# Mutating a nanobody against an HTH crp-type domain-containing protein

The target is an HTH crp-type domain-containing protein from Gammaproteobacteria.

Target sequence: MGNEIAKDQQIHTLLSSYTAEELTASFLLGLSSRYARLSLSPTRFLLPMTRGDIGEYLGLTVETVSRIFTPLQKIGLTSVTNRKIELLDIQNLREIISST

Starting nanobody, numbered sequentially: QVQLVESGGGSVQAGGSLRLSCAASGNFFGIFNMGWFRQAPGKEREGVAALRLLSDDTYYADSVKGRFTVSLDNAKNTVYLQMNSLKPEDTALYYCAAAKKYRRDDRMYVGDVDYWGQGTQVTVSA

Computed backbone of the complex, before any changes:
């Protein structure tokens, strides 16, 4: 019991070692790459899911996901209107995930 | 680019308080951290407090923990440094700073700073 709980917590700690902004940036870049492979815009696309769905996918609360999109827009990495997103600065998004 | 203008410096007796303001104007494109540095005469510029724009995480130098608080007012684009229980050793020129380099570390480093304010003097007399 204790060893199994400790291993489980250790695994969860490793999986959660990334910050919310790193997870969100990786998610957006992944979508960008997927759209590029389909010969669609890599920088301008519809988000295929709600903020709650994104949170469930990333292991983040909907509050956390919603909060992160605001400063991402303020610092010029993204622009979001409804479900339409534009990636304004892919290089800086990559800097976020490359720092790990 | 962003321009940073500090205010709120002055002279105060030991044990007193001051609140520094850093009004930021322009665009924040690519800015991941904002914070405060200070430089006493004959010493190197050192980080005092920082906050990450993408999160609520803050950093404080050991010498100011529990006495100083950094905060951001997004509506006014203003970063504050509330300084309580001031000591003569806090006497310095205080600089607002902004950095475009992303780091997972909450700390802000001099070498990463892209934009500096002009500085505001804080003098703490015994």

All structures and binding effects here are computed rather than measured, so they may be mistaken.

## Mutant 1

What does Phe28Ser + Ile31Ala, in the nanobody's CDR1, do to the starting design?

Result: Computed binding goes down sharply. Phe28 rests against target Lys74 in the parent, and Ile31 grazes target Ile75. The mutant has no reliable pose, perhaps because both replacements remove hydrophobic surface.

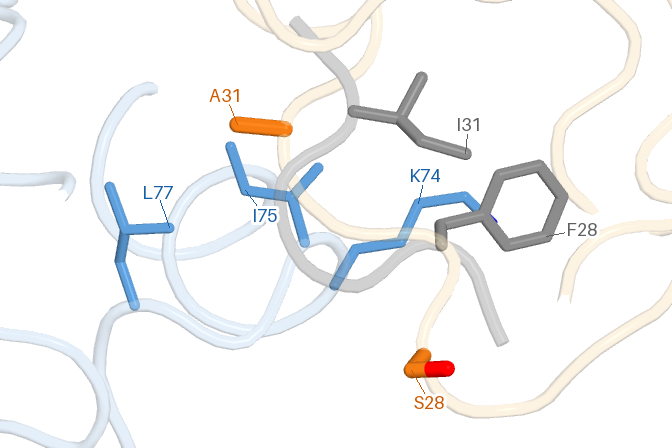
Phe28Ser + Ile31Ala overlaid on the parent's pose near target Lys74 and Ile75, with old side chains gray, new ones orange and target residues blue. Dashes in these pictures mark polar contacts in a single prediction; some don't hold up in repeat predictions, and the text doesn't count them.

## Mutant 2

How does Phe29Leu + Leu54Arg + Tyr102His, one mutation per CDR, fare?

Result: It is a large predicted loss, with no dependable pose. The parent's Phe29 lies on target Ile75 and Gly76, Tyr102 hydrogen-bonds to target Glu21, and Leu54 nestles against target Pro71, Leu72 and Ile75. A charge probably suits that nonpolar patch poorly, though no mutation is tested alone.

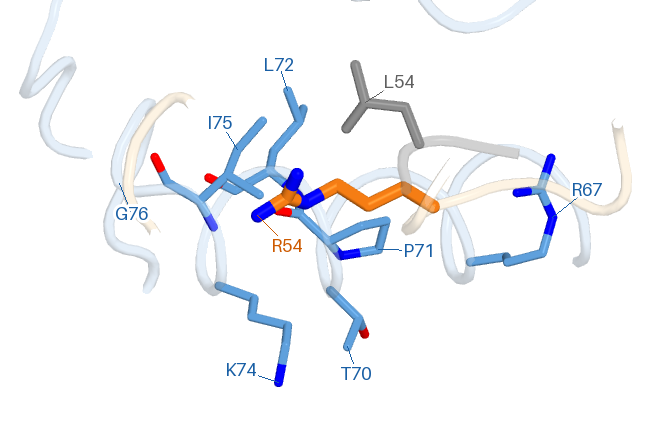
Leu54Arg overlaid on the parent's pose near target Pro71, Leu72 and Ile75.

## Mutant 3

What follows from Arg52Asn in CDR2?

Result: The mutant is far less likely to bind, by the model. Arg52 forms a salt bridge with target Glu21, which short, neutral asparagine cannot do. That may be why no convincing pose emerges.

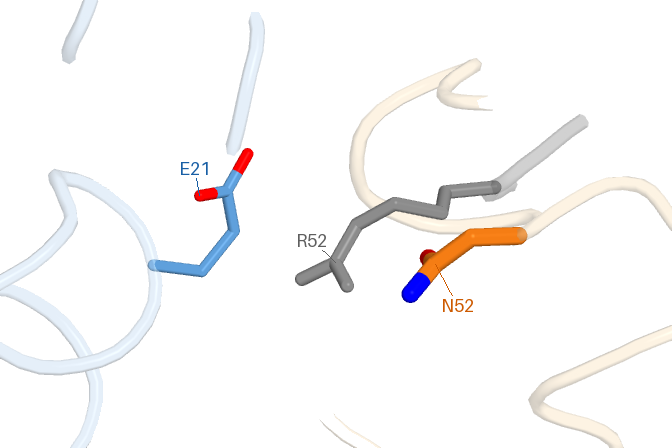
Arg52Asn beside target Glu21.

## Mutant 4

How does Phe29His + Arg52Lys, in CDR1 and CDR2, compare?

Result: The pair is expected to enhance affinity, and this mutant becomes the parent. Position 29 trades packing on target Ile75 and Gly76 for a hydrogen bond to target Asp89. Lys52 stays positive but only brushes target Glu21. The new bond plausibly helps, although the two effects cannot be separated.

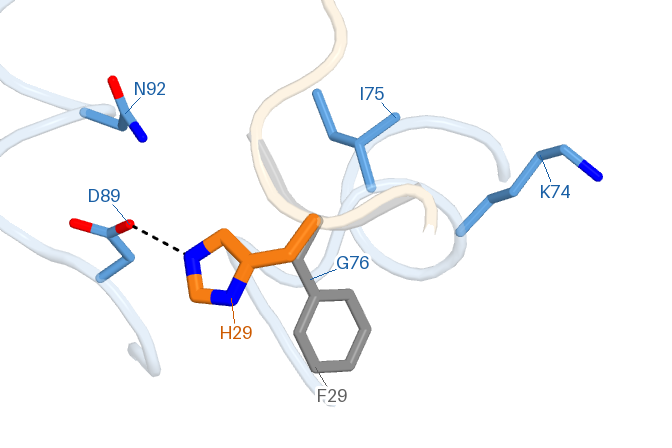
Phe29His near target Ile75, Gly76 and Asp89.

## Mutant 5

What happens with Lys52His + Tyr102Trp, in CDR2 and CDR3?

Result: Computed binding drops steeply, and the pose becomes uncertain. Histidine probably removes the charge near target Glu21. Tryptophan lacks the hydroxyl of Tyr102, a residue that hydrogen-bonds to target Glu21 and Glu22. Either change could be responsible.

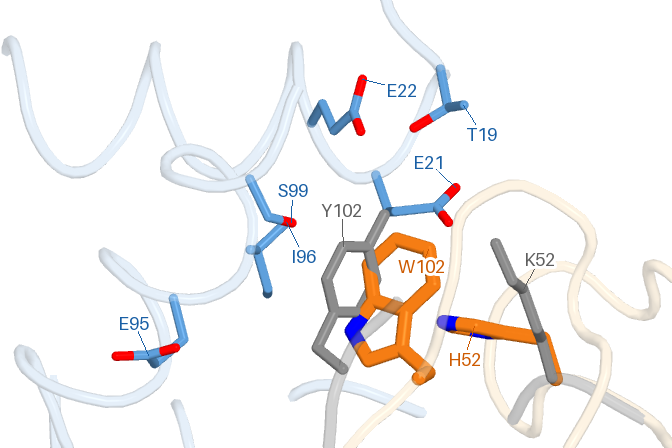
Lys52His + Tyr102Trp overlaid on the parent's pose near target Glu21, Glu22 and Ile96.

## Mutant 6

How does CDR1 respond to Phe28Pro + His29Tyr + Ile31Ser?

Result: The model predicts a large loss and finds no trustworthy pose. The mutations replace the ring on target Lys74, the histidine bonded to target Asp89 and the side chain skimming target Ile75. Proline may also distort the loop.

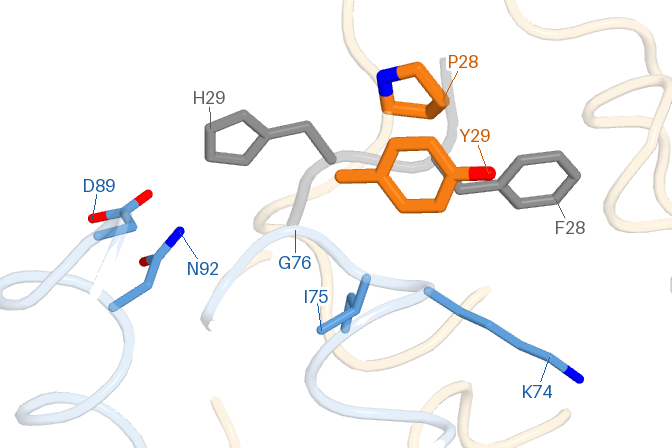
Phe28Pro + His29Tyr near target Lys74 and Asp89.

## Mutant 7

What is the effect of Phe28Met + Leu54Phe, in CDR1 and CDR2?

Result: Affinity is expected to fall greatly, and no pose is well supported. In the parent, Phe28 contacts target Lys74, while Leu54 fits among target Glu21, Pro71, Leu72, Ile75 and Ile96. Both replacements are hydrophobic, so shape may matter: a rigid ring could crowd leucine's site.

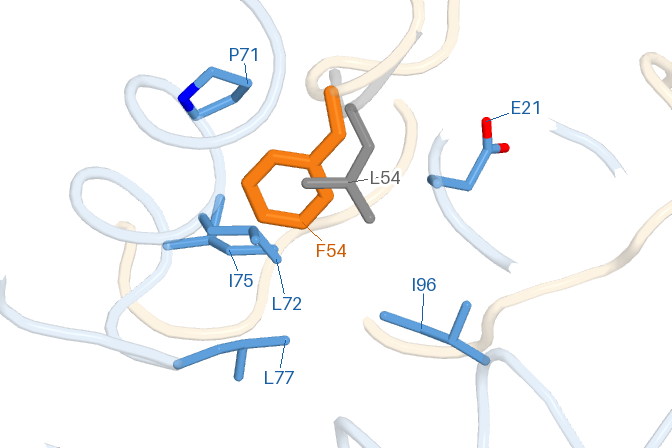
Leu54Phe overlaid on the parent's pose near target Pro71, Leu72, Ile75 and Ile96.

## Mutant 8

What comes of Asn33Thr + Leu53Ile + Ala99Ser, spread across the three CDRs?

Result: Computed binding goes up, and all three mutations are carried forward. Positions 33 and 99 make no lasting target contact before or after, and Ile53 skims target Pro71 and Ile75 as leucine did. The nanobody's Tyr102 even stops packing on target Glu21, so the contacts leave the gain unexplained.

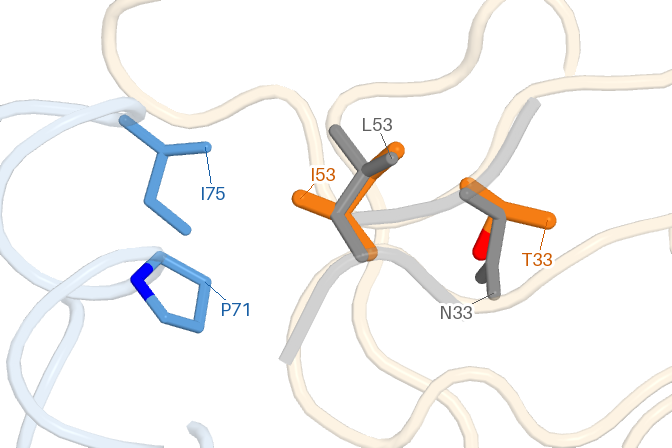
Asn33Thr + Leu53Ile, with target Pro71 and Ile75.

## Mutant 9

How does Lys52Asn + Ile53Phe + Arg104Tyr, in CDR2 and CDR3, perform?

Result: Binding becomes much less likely, by the model, with no credible pose. The parent's Arg104 forms a salt bridge with target Glu22 and a hydrogen bond to the backbone of target Ser17. Removing both its charge and that of Lys52 probably suits the acidic surface badly, and Phe53 adds bulk near target Pro71.

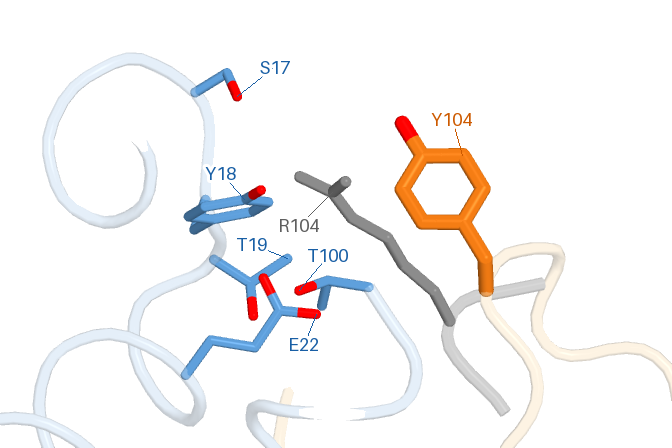
Arg104Tyr overlaid on the parent's pose near target Ser17 and Glu22.

## Mutant 10

What does Gly30Ala + Tyr102Asn + Arg104Tyr, in CDR1 and CDR3, bring?

Result: It brings a large predicted loss and no settled pose. Gly30 makes a backbone hydrogen bond with target Ile75 that may depend on glycine's flexibility. The other mutations remove the ring on target Ile96 and the charge paired with target Glu22. Their separate costs are unknown.

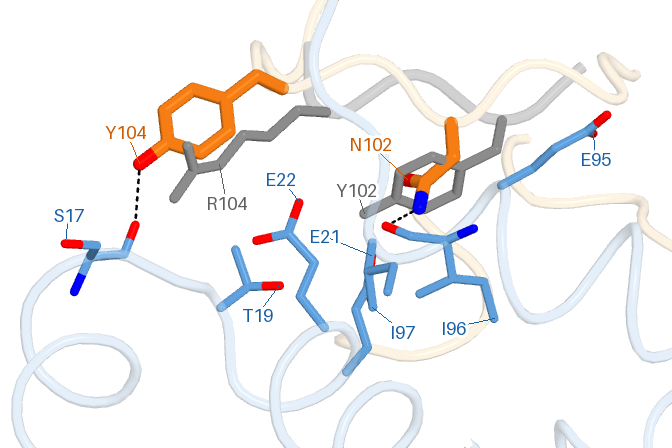
Tyr102Asn + Arg104Tyr near target Glu21, Glu22 and Ile96.

## Mutant 11

What does Ile31Phe alone do in CDR1?

Result: It is expected to reduce affinity sharply. Either side chain only grazes target Ile75, but the neighbors shift. His29 gives up its bond to target Asp89 and leans on Ile75, while target Lys74 switches partners from the nanobody's Asn77 to its Asn74. The larger ring may reshape the loop.

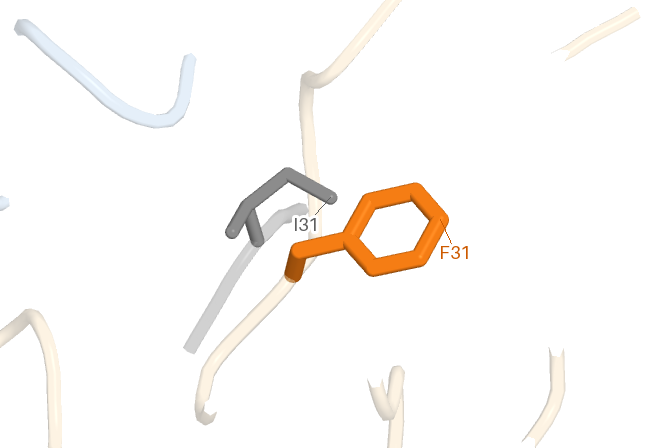
Ile31Phe, with no target residue near enough to draw.

## Mutant 12

How does Asp106Gly in CDR3 fare?

Result: This is a predicted gain, making it the new parent. Neither residue holds a target contact. Elsewhere, the nanobody's Lys101 gains a salt bridge with target Glu95, and its Tyr102 bonds to target Thr19 and packs on Glu21 again. Added flexibility or reduced negative charge may help CDR3 settle against this acidic surface.

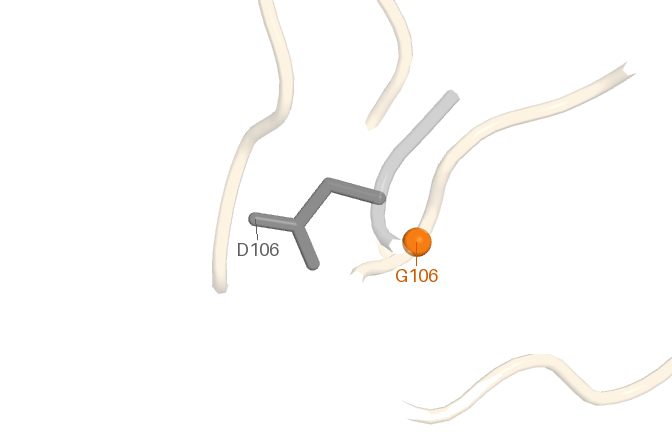
Asp106Gly, with no target residue near enough to draw.

## Mutant 13

What follows from Phe28Met + Thr33Met + Asp114Asn, in CDR1 and CDR3?

Result: Computed binding goes down. Met28 lightly touches target Lys74 and Ile75, as Phe28 does in this parent, and the other two positions remain out of steady contact. The nanobody's Lys101 loses its bridge to target Glu95, but the cause of the decline is unclear.

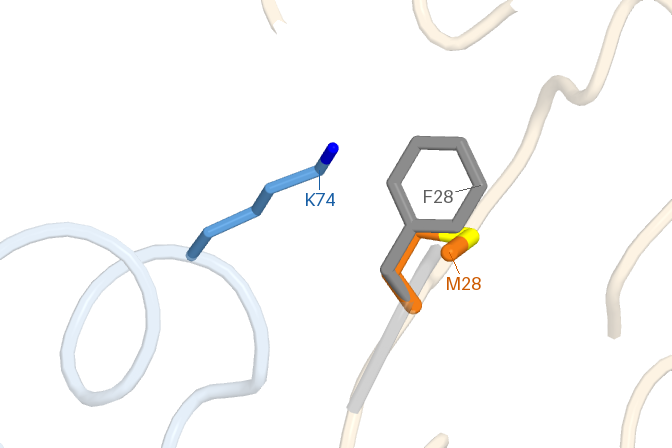
Phe28Met beside target Lys74.

## Mutant 14

What happens with Phe32Ala in CDR1?

Result: The model makes binding far less likely. Phe32 lies against target Ile75, Leu77, Asn92 and Ile96, whereas alanine keeps none of these contacts. The ring appears to anchor the loop in a mostly hydrophobic patch.

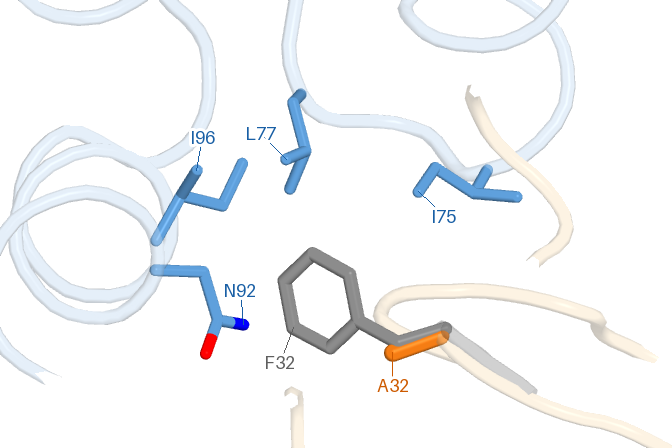
Phe32Ala near target Ile75, Leu77, Asn92 and Ile96.

## Mutant 15

How does Tyr102Arg in CDR3 compare?

Result: The predicted loss is large. Arginine forms salt bridges with target Glu21 and Glu22 and still touches Ile96, but lacks tyrosine's packing on both glutamates and its bond to Thr19. The nanobody's Lys101 and Arg104 also lose contacts with target Glu95 and Thr19, respectively. Complementary charge apparently cannot replace tyrosine's fit.

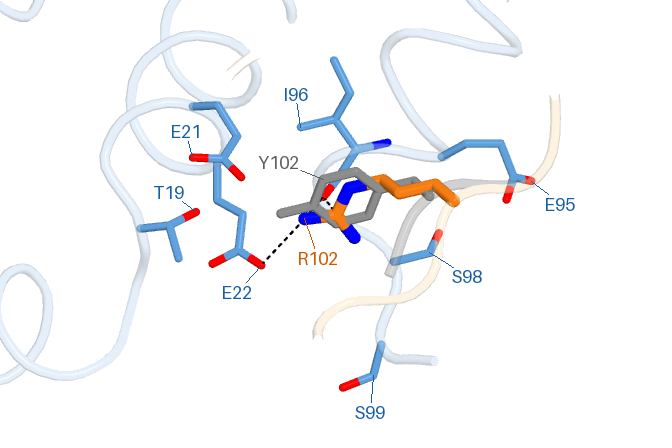
Tyr102Arg near target Thr19, Glu21, Glu22 and Ile96.

## Mutant 16

What is the effect of Lys101Arg in CDR3?

Result: Computed binding is essentially unchanged, and the parent stays. Lysine's salt bridge with target Glu95 fades to a glancing contact with arginine, suggesting that this bridge contributes little.

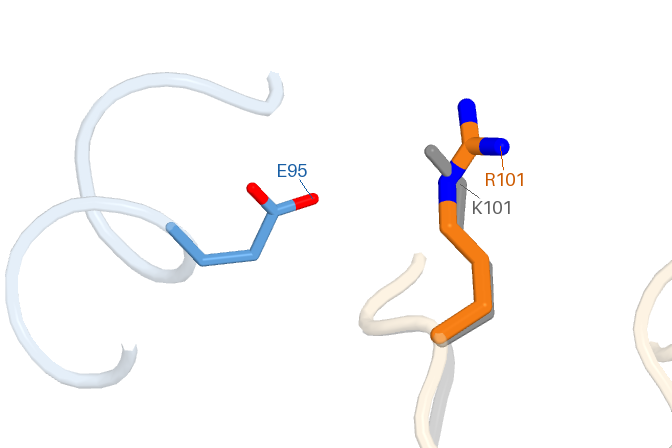
Lys101Arg beside target Glu95.

## Mutant 17

What does Ile31Gly + Leu54Met + Ser55Gly, in CDR1 and CDR2, do?

Result: The trio is expected to reduce affinity greatly, and no reliable pose remains. Ile31 and Ser55 contact the target only lightly, but glycines could loosen their loops. Methionine may also fill the patch around target Leu72 less snugly than branched leucine.

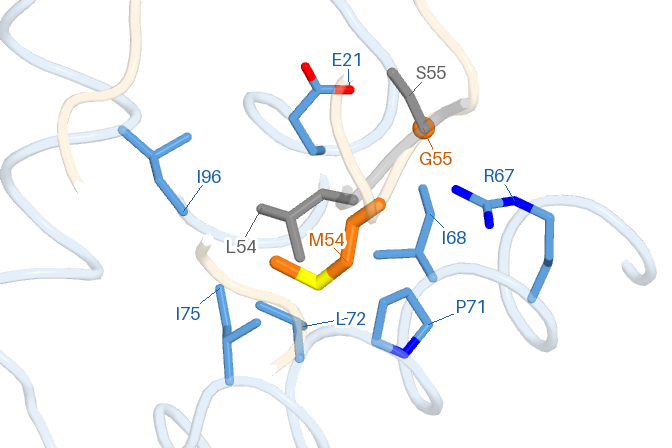
Leu54Met + Ser55Gly overlaid on the parent's pose near target Arg67, Leu72 and Ile75.

## The final design

The best design is mutant 12, which carries Phe29His + Asn33Thr + Arg52Lys + Leu53Ile + Ala99Ser + Asp106Gly. Its computed binding is far above the starting design's, and its interface is modelled with confidence.

Final sequence: QVQLVESGGGSVQAGGSLRLSCAASGNFHGIFTMGWFRQAPGKEREGVAALKILSDDTYYADSVKGRFTVSLDNAKNTVYLQMNSLKPEDTALYYCAASKKYRRDGRMYVGDVDYWGQGTQVTVSA

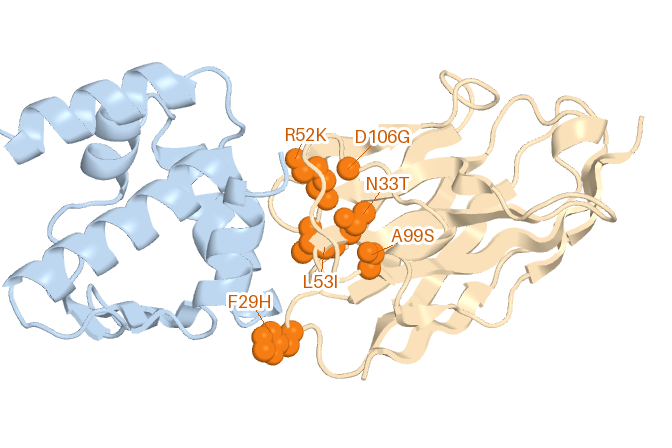
The final complex, with the target pale blue, the nanobody pale orange and side chains that differ from the start as orange spheres.

## What this target wants

The predictions favor hydrophobic side chains on the target's Pro71, Leu72, Ile75, Leu77 and Ile96: an aromatic ring at nanobody position 32 and leucine at 54, although 54 is never mutated alone. Nearby, the nanobody's Gly30 bonds to the backbone of target Ile75, and its His29 to target Asp89.

Facing target Glu21 and Glu22, the model prefers positive residues at nanobody positions 52 and 104, both salt-bridged in the final design, though 104 is changed only in combinations. Position 102 favors tyrosine, which both packs and hydrogen-bonds. Position 101 accepts lysine or arginine, and glycine is preferred to aspartate at 106.

The predictions argue against shrinking Phe32, neutralizing position 52 or trading Tyr102 for a charge. They also disfavor phenylalanine at 31, where even a residue with little target contact appears to shape the interface.